Substitutions in a minibinder against a bacterial mRNA interferase

The target was a bacterial mRNA interferase, a type of toxin that cleaves messenger RNA. Its binding site combined two helical stretches with the loops beside them.

Target sequence: MQRGDIWWASAATPKDPEPGNRQPVLIVQVNAFNRSNIPTVLVATVTSNVDLAEAPGNVQLTRKQSRLPKSSVVDVSRIFTLDRRHLIERVGQIPTKQMTAVEDGLRLTLAL

Starting minibinder, 77 residues: DEQTRIWKSIIEYIRPLLKVAEKGGSSLHIVRLLLTGTTRFYAKAKAKGASPEILSSIRRLLRRAEAAYKKKKAEEQ

A model of the two together, with the target as the first chain:
């Protein structure tokens, strides 16, 4: 697990329904934390609602860039902490250019 | 409809960011991101047939972003 990875994450309760019970997330915390025993991980929401790419700071990803089945958007206004046990399956790392754009969007929403 | 709800939600997301930028609480880089993003938002909403009310709301935000950018750029000369 590394910064810039997309992972499939589970909902808190695994009472399947089917694929709708998991969502893609982007790892945004420092890799020093990822290499540690800290039980949590800071992530941004990834959504298939591509109209949200119109919001300043959000970053659209093509299927090739995300390795997800649909075009998607990193929503920099929806950041949260997960227990690492909710990370189910690694999808892949987004390209550096897109991760730089995500970083700018985080600076916008966090006033950094 | 759903598209209109999304446009309204983006308008409400931009409005507080503009207030921070107008008060000088944002770097030039961030104000530039806000301006370019709002410009793109207007263009996309117009191309998708947004109502005159929605387009007018976005245009007001765009004018505020342009003014904030001009002011911040002048301060950083």
């Amino acid at each position: 697990m590394q910064r810039g990875d997309i992972w499939w994450a589970s909902a808190a309760t695994p009472k399947d329904p089917e694929p709708g019970n998991r969502q893609p997330v982007l790892i945004v915390q420092v890799n020093a934390f990822n290499r540690s025993n800290i039980p949590t991980v800071l992530v941004a929401t990834v959504t298939s609602n591509v109209d949200l790419a119109e919001a300043p700071g959000n970053v659209q990803l093509t299927r090739k860039q995300s390795r997800l089945p649909k075009s998607s958007v990193v929503d920099v206004s929806r950041i949260f902490t997960l227990d690492r046990r909710h990370l189910i399956e690694r999808v892949g790392q987004i390209p550096t250019k897109q991760m730089t754009a995500v970083e700018d969007g985080l600076r916008l929403t966090l006033a950094l | 409809d759903e598209q209109t709800r999304i446009w309204k939600s983006i308008i409400e997301y931009i409005r507080p960011l503009l207030k921070v930028a107008e008060k000088g609480g944002s770097s030039l880089h961030i104000v530039r991101l806000l301006l370019t993003g709002t410009t793109r938002f207007y263009a996309k909403a117009k191309a998708k047939g947004a109502s005159p009310e929605i387009l007018s709301s976005i245009r007001r935000l765009l004018r505020r972003a342009e003014a904030a950018y001009k002011k911040k750029k002048a301060e950083e000369q």

One end of the site carried the target's acidic D51 and E54, the middle presented A55 and P56, and the other end had L108 beside the charged D104 and R107. The binder met this surface with its first two helices. Nothing was tested at the bench, so all structures and binding effects here are computed predictions. Each mutant was built on, and compared with, the current lead, meaning the best design up to that point.

After Y13->R and H29->K, the binder was predicted to bind more loosely. Binder Y13 had rested against target A55, P56, S77 and T109 and hydrogen bonded to the P56 backbone, while binder H29 had hydrogen bonded to target D104. The mutant could not be placed reliably. A charge probably suited the largely nonpolar middle poorly, although neither substitution was tested alone.

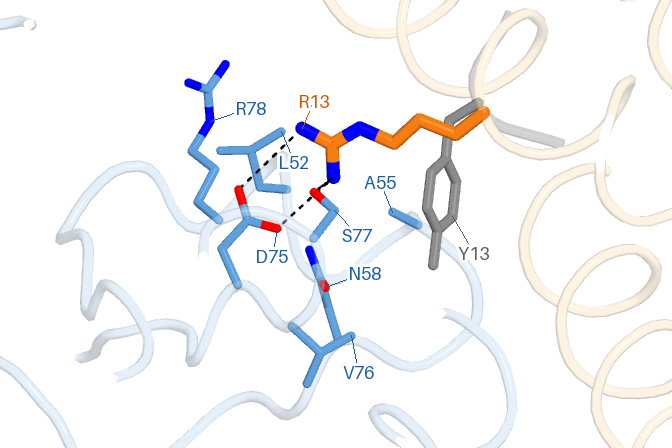
Y13->R near target A55, V76 and S77, with the old side chain gray, the new one orange and target residues blue. Each close-up shows one of several predicted models, with close polar atoms joined by dashes; the description keeps to bonds found in a majority of the models.

For the Q3->R and I30->T mutant, predicted binding stayed about the same. In helix 1, R3 turned a glancing contact with target D51 into a salt bridge. In helix 2, T30 stayed against target L108 but traded contact with R107 for a hydrogen bond to the L112 backbone. The new polar contacts brought no net benefit, and the starting design remained the current lead.

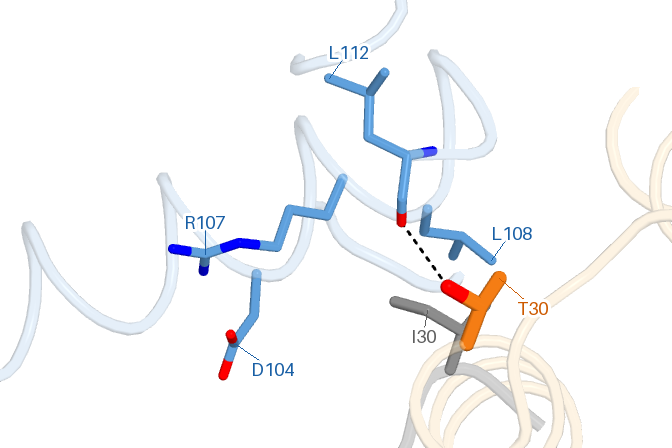
I30->T beside target D104, R107, L108 and L112.

Adding Q3->N and F41->Y was expected to weaken binding. Binder Q3 had only grazed target D51, and binder F41 in helix 2 had leaned on target E54. With no dependable model of the mutant complex, the contacts could not explain the loss.

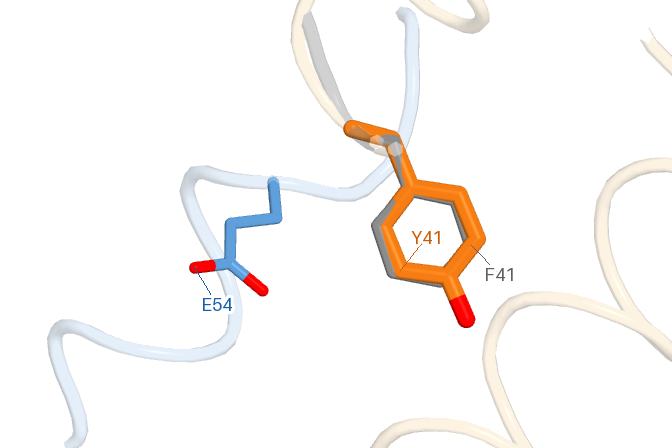
F41->Y beside target E54.

After K48->Y, the binder was predicted to bind about as before. This helix 2 lysine had formed salt bridges with target D51 and E54, whereas tyrosine made no lasting contact. Those bridges apparently contributed little, as is common where water competes for charged groups. The substitution was not kept.

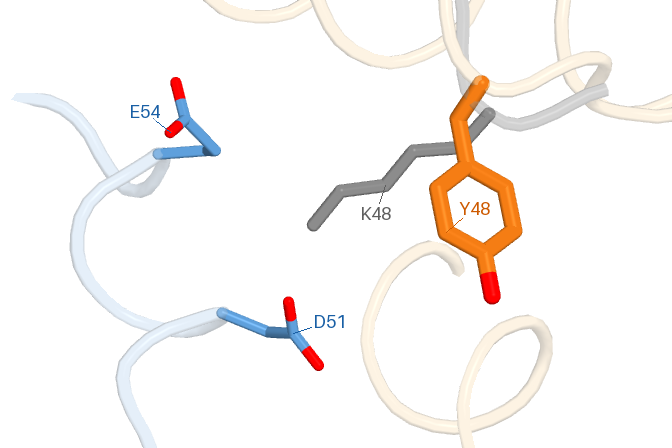
K48->Y near target D51 and E54.

For the I6->T and H29->K mutant, predicted binding strength grew greatly, and it became the current lead. In helix 1, I6 had touched target D51; T6 kept that contact, reached L52 and hydrogen bonded to N49. Threonine offers both a methyl and a hydroxyl, which plausibly suited this mixed patch. Binder K29 replaced the hydrogen bond to target D104 with a salt bridge, despite lying near the positive R107. Elsewhere, binder Q3 gained a hydrogen bond to target D51, and binder I10 reached target L52. The credit belonged to the pair.

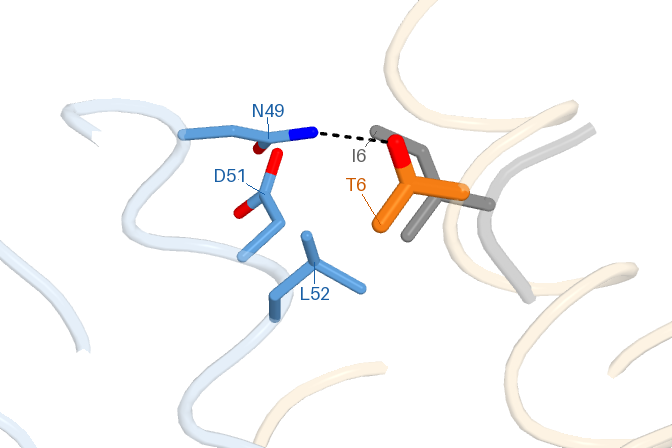
I6->T among target N49, D51 and L52.

Adding R40->Y was predicted to make binding weaker. In the current lead, R40 in helix 2 formed a salt bridge with target E54, while tyrosine merely lay against it. Binder W7 and K48 picked up polar contacts with E54, but binder Q3 lost target D51 and binder I10 lost target L52. A neutral ring seemed a poor replacement for a positive charge here.

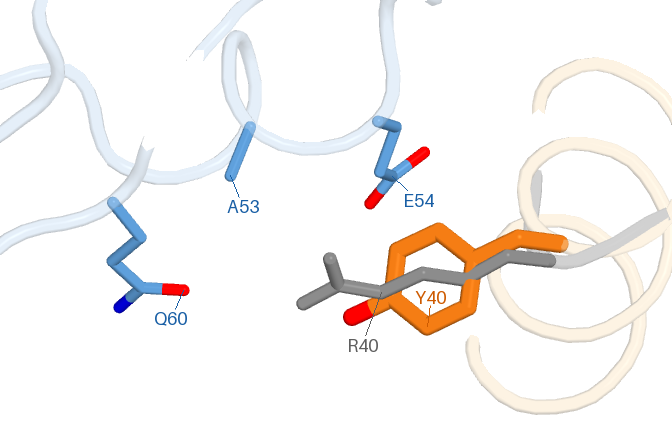
R40->Y near target A53, E54 and Q60.

After L34->W and F41->H, the binder was expected to bind far more loosely. These helix 2 residues had rested on target L108 and E54, respectively, and the mutant had no trustworthy arrangement on the target. Tryptophan may have been too bulky, or histidine too polar, but the two effects could not be separated.

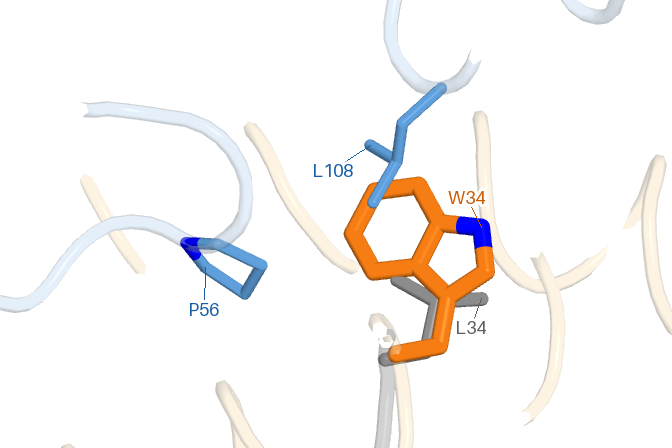
L34->W near target P56 and L108.

For the Y13->F and R40->Y mutant, computed binding strength fell sharply. Lacking the hydroxyl, binder F13 lost the hydrogen bond to the target's P56 backbone, along with contact to A55 and T109, though it still touched P56 and S77. Binder Y40 again gave up the salt bridge to target E54. Since R40->Y alone had cost less, the Y13 hydroxyl probably mattered in its own right.

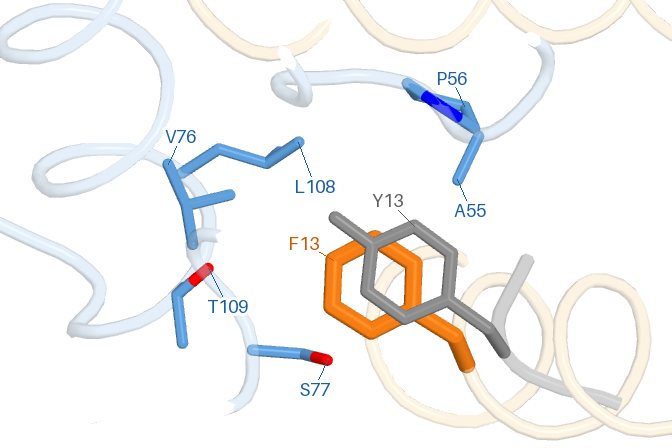
Y13->F among target A55, P56, S77 and T109.

Adding E2->L and L33->F made no real difference to predicted binding, and neither was kept. Binder position 2 only brushed target N49 with either side chain. In helix 2, F33 held on to target L108 and exchanged D104 for G57. Binder K29 lost both its bridge to target D104 and its unfavorable closeness to R107, so gains and losses may have cancelled.

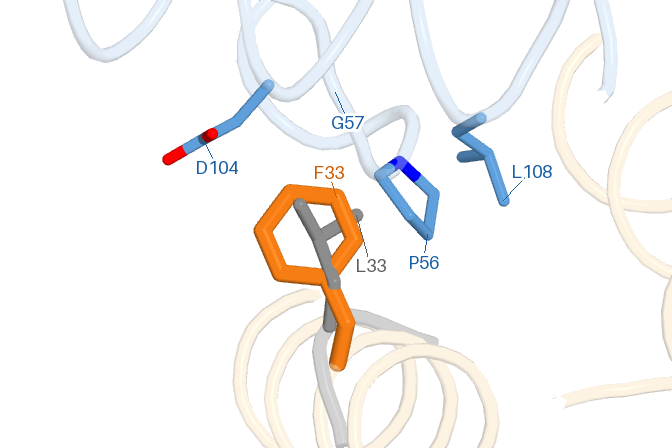
L33->F among target P56, G57, D104 and L108.

After L17->F, the binder was predicted to bind less tightly. The helix 1 leucine had sat against target L108, and the ring reached T109 as well. However, binder I30 lost contact with target R107, and binder L34 with target L108. The larger side chain seemingly won its extra contact by disturbing its neighbors.

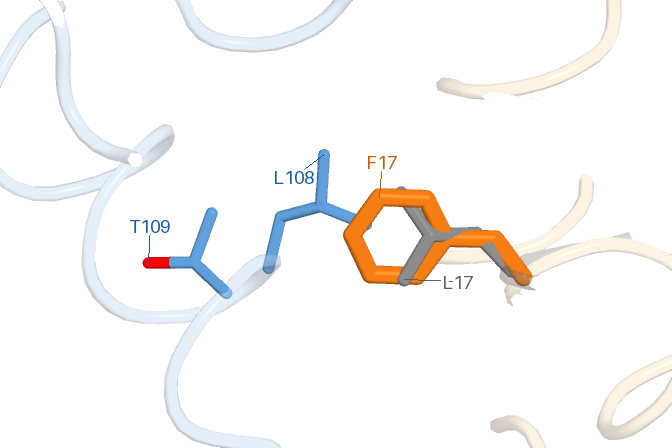
L17->F beside target L108 and T109.

For the K44->N mutant, modelled binding strength shrank. Both side chains touched target E54 from helix 2, but binder Q3 lost its packing against target D51, and binder L33 against target L108. Removing a positive charge near an acidic patch may have hurt, though the local contact alone did not explain the result.

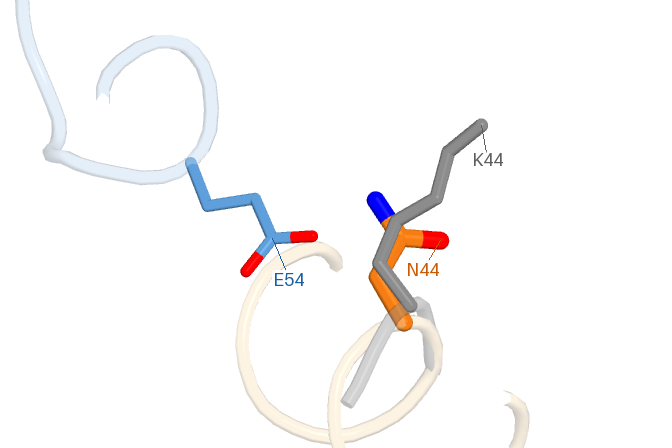
K44->N beside target E54.

Adding Q3->R and W7->Y was expected to tighten binding, and this mutant became the current lead. Binder R3 replaced a hydrogen bond to target D51 with a salt bridge. One helical turn along, W7 had by then no stable contact, whereas Y7 settled against the same aspartate. Binder K48 lost its bridge to it. Q3->R had brought no net gain in an earlier pairing, so the benefit may have depended on Y7 or on the changed background.

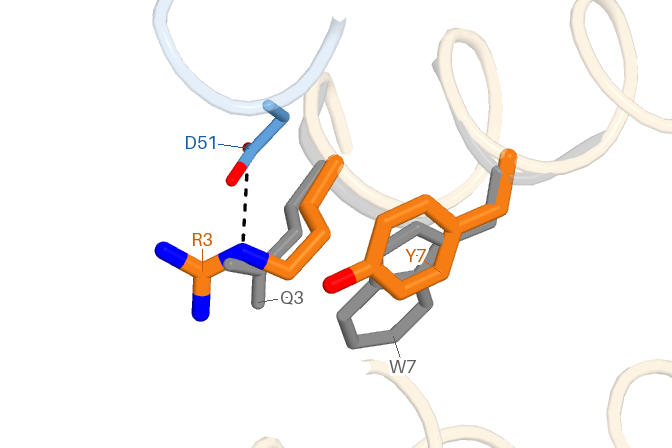
Q3->R and W7->Y around target D51.

After R3->Q and K29->L, the binder was predicted to bind much more loosely. The salt bridges to target D51 and D104 both vanished, leaving binder Q3 just skimming target D51 and binder L29 just skimming target R107. This suggested that charge pairing at the ends of the site mattered, without showing which end mattered more.

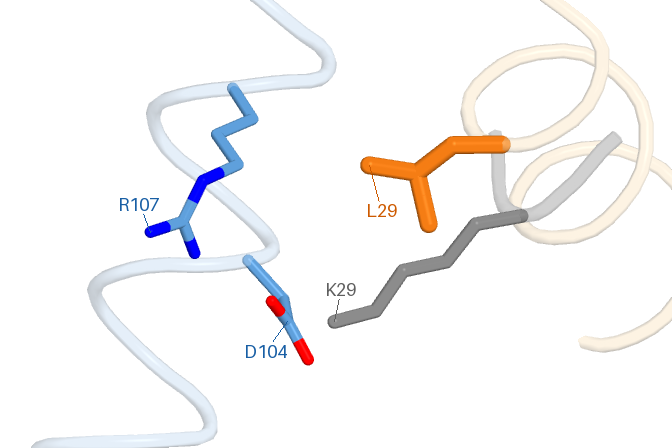
K29->L near target D104 and R107.

For the I10->L mutant, predicted binding strength dropped steeply. In helix 1, I10 had nestled against target L52, E54 and A55, and leucine no longer reached L52. The two side chains are isomers, so the loss pointed to shape: isoleucine's branch close to the backbone probably fitted this spot in a way leucine could not.

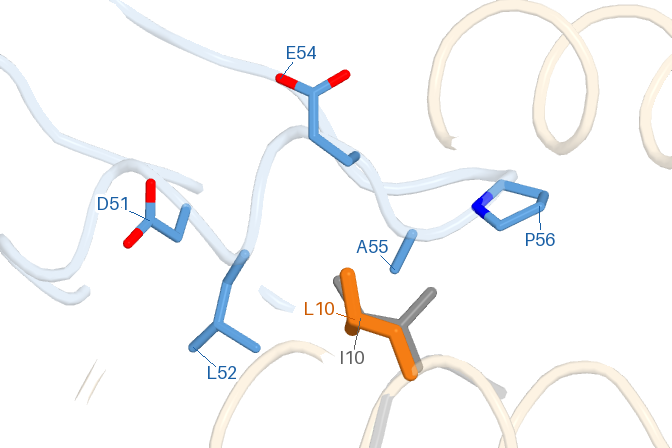
I10->L among target L52, E54 and A55.

Adding Y7->K and F41->R was expected to make binding far weaker. The binder's two rings had lain against target D51 and E54, respectively, and no reliable complex emerged once they were replaced. Positive charges near those acids were apparently no substitute for aromatic packing. Every mutant that altered F41 had lost ground, which hinted that this phenylalanine mattered, although it was never changed alone.

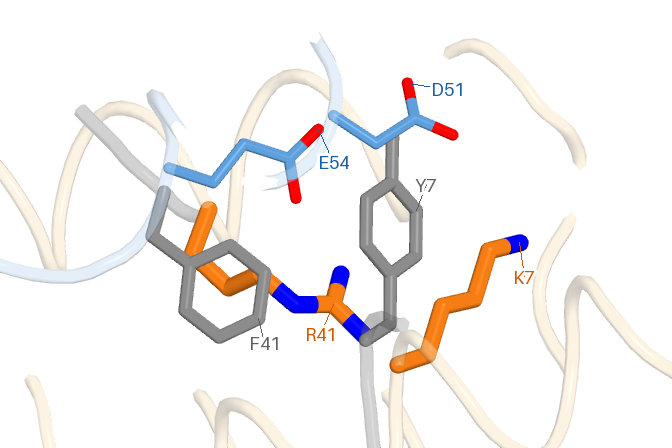
F41->R and Y7->K near target D51 and E54.

After I30->S, the binder was predicted to bind more tightly, and this mutant became the current lead. Serine kept contact with target L108 and let go of R107. Meanwhile, binder K29 gained packing against target D104, and binder L33 reached target G57. The smaller residue may have let helix 2 settle closer. Threonine had shown no such benefit, but it is bulkier and had been tried with another substitution on a different lead.

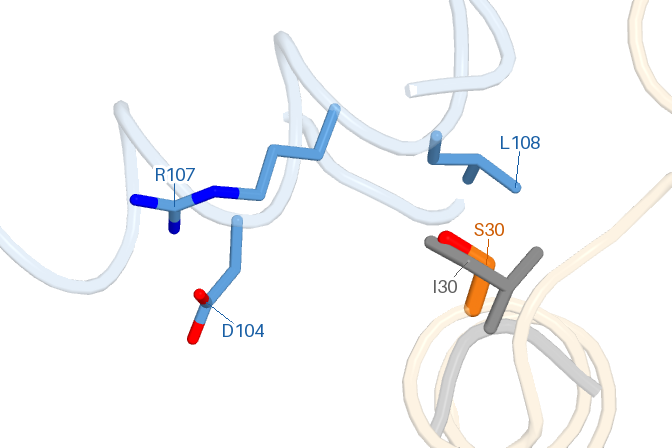
I30->S beside target D104, R107 and L108.

For the Y7->F and R40->K mutant, computed binding strength held about steady, and neither substitution was kept. Binder F7 lay against target D51 as tyrosine had, so the hydroxyl seemed dispensable. Binder K40 gave up arginine's salt bridge to target E54 and its hydrogen bond to the A53 backbone, and only grazed both residues. Since tyrosine had hurt at this position, a nearby positive charge may have mattered more than those exact bonds, unless F7 offset a loss.

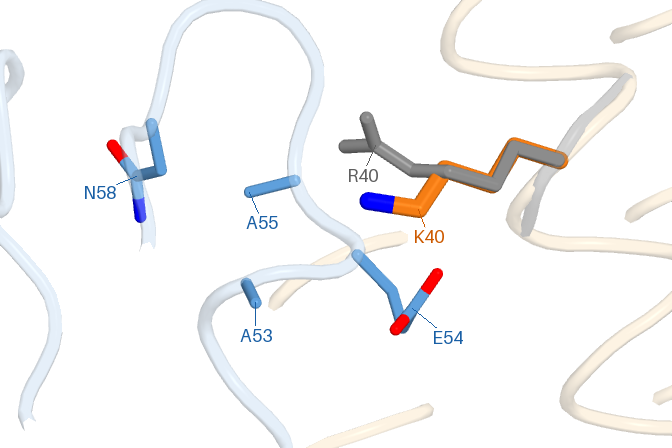
R40->K near target A53, E54, A55 and N58.

The best design overall was the I30->S mutant, which carried Q3->R, I6->T, W7->Y, H29->K and I30->S relative to the start. It was predicted to bind far better than the starting design, and its interface was modelled with confidence.

Final sequence: DERTRTYKSIIEYIRPLLKVAEKGGSSLKSVRLLLTGTTRFYAKAKAKGASPEILSSIRRLLRRAEAAYKKKKAEEQ

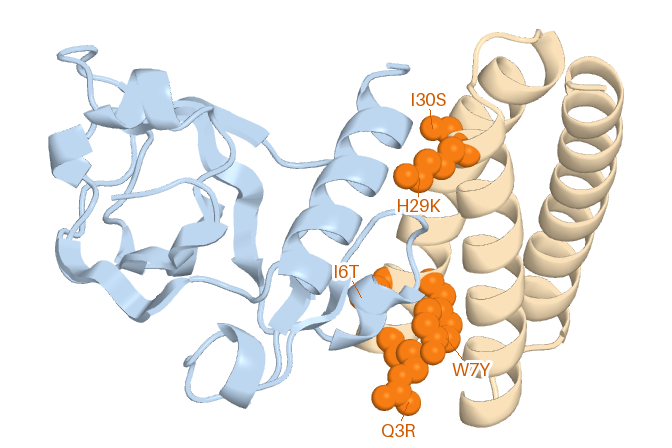
The whole final complex, with the target pale blue, the binder pale orange and the side chains that differ from the start shown as orange spheres.

In the middle of the site, the predictions favored a precise, mostly nonpolar fit. That meant isoleucine at binder position 10 against target L52, E54 and A55, and tyrosine at 13 with its hydrogen bond to the target's P56 backbone. Binder I14, L17, L33 and L34 covered the surface around target P56 and L108. At the acidic end, the favored binder had arginine at 3 and an aromatic ring at 7 against target D51, and threonine at 6 reaching target N49. Around target E54 it kept positive side chains at 40 and 44 and phenylalanine at 41. At the other end, it paired lysine at 29 with target D104 and placed a small serine at 30 beside target L108. Support for binder positions 3, 6, 7, 29 and 41 came only from paired substitutions, while positions 2, 33 and 48 appeared tolerant of the changes tried.

The predictions argued against reshaping binder I10, removing the Y13 hydroxyl, enlarging L17 and possibly L34, replacing F41, or making positions 40 and 44 neutral. Giving up the positive charges at 3 and 29 together was also costly, but extra positive charge was no help when it displaced the rings at 7 and 41.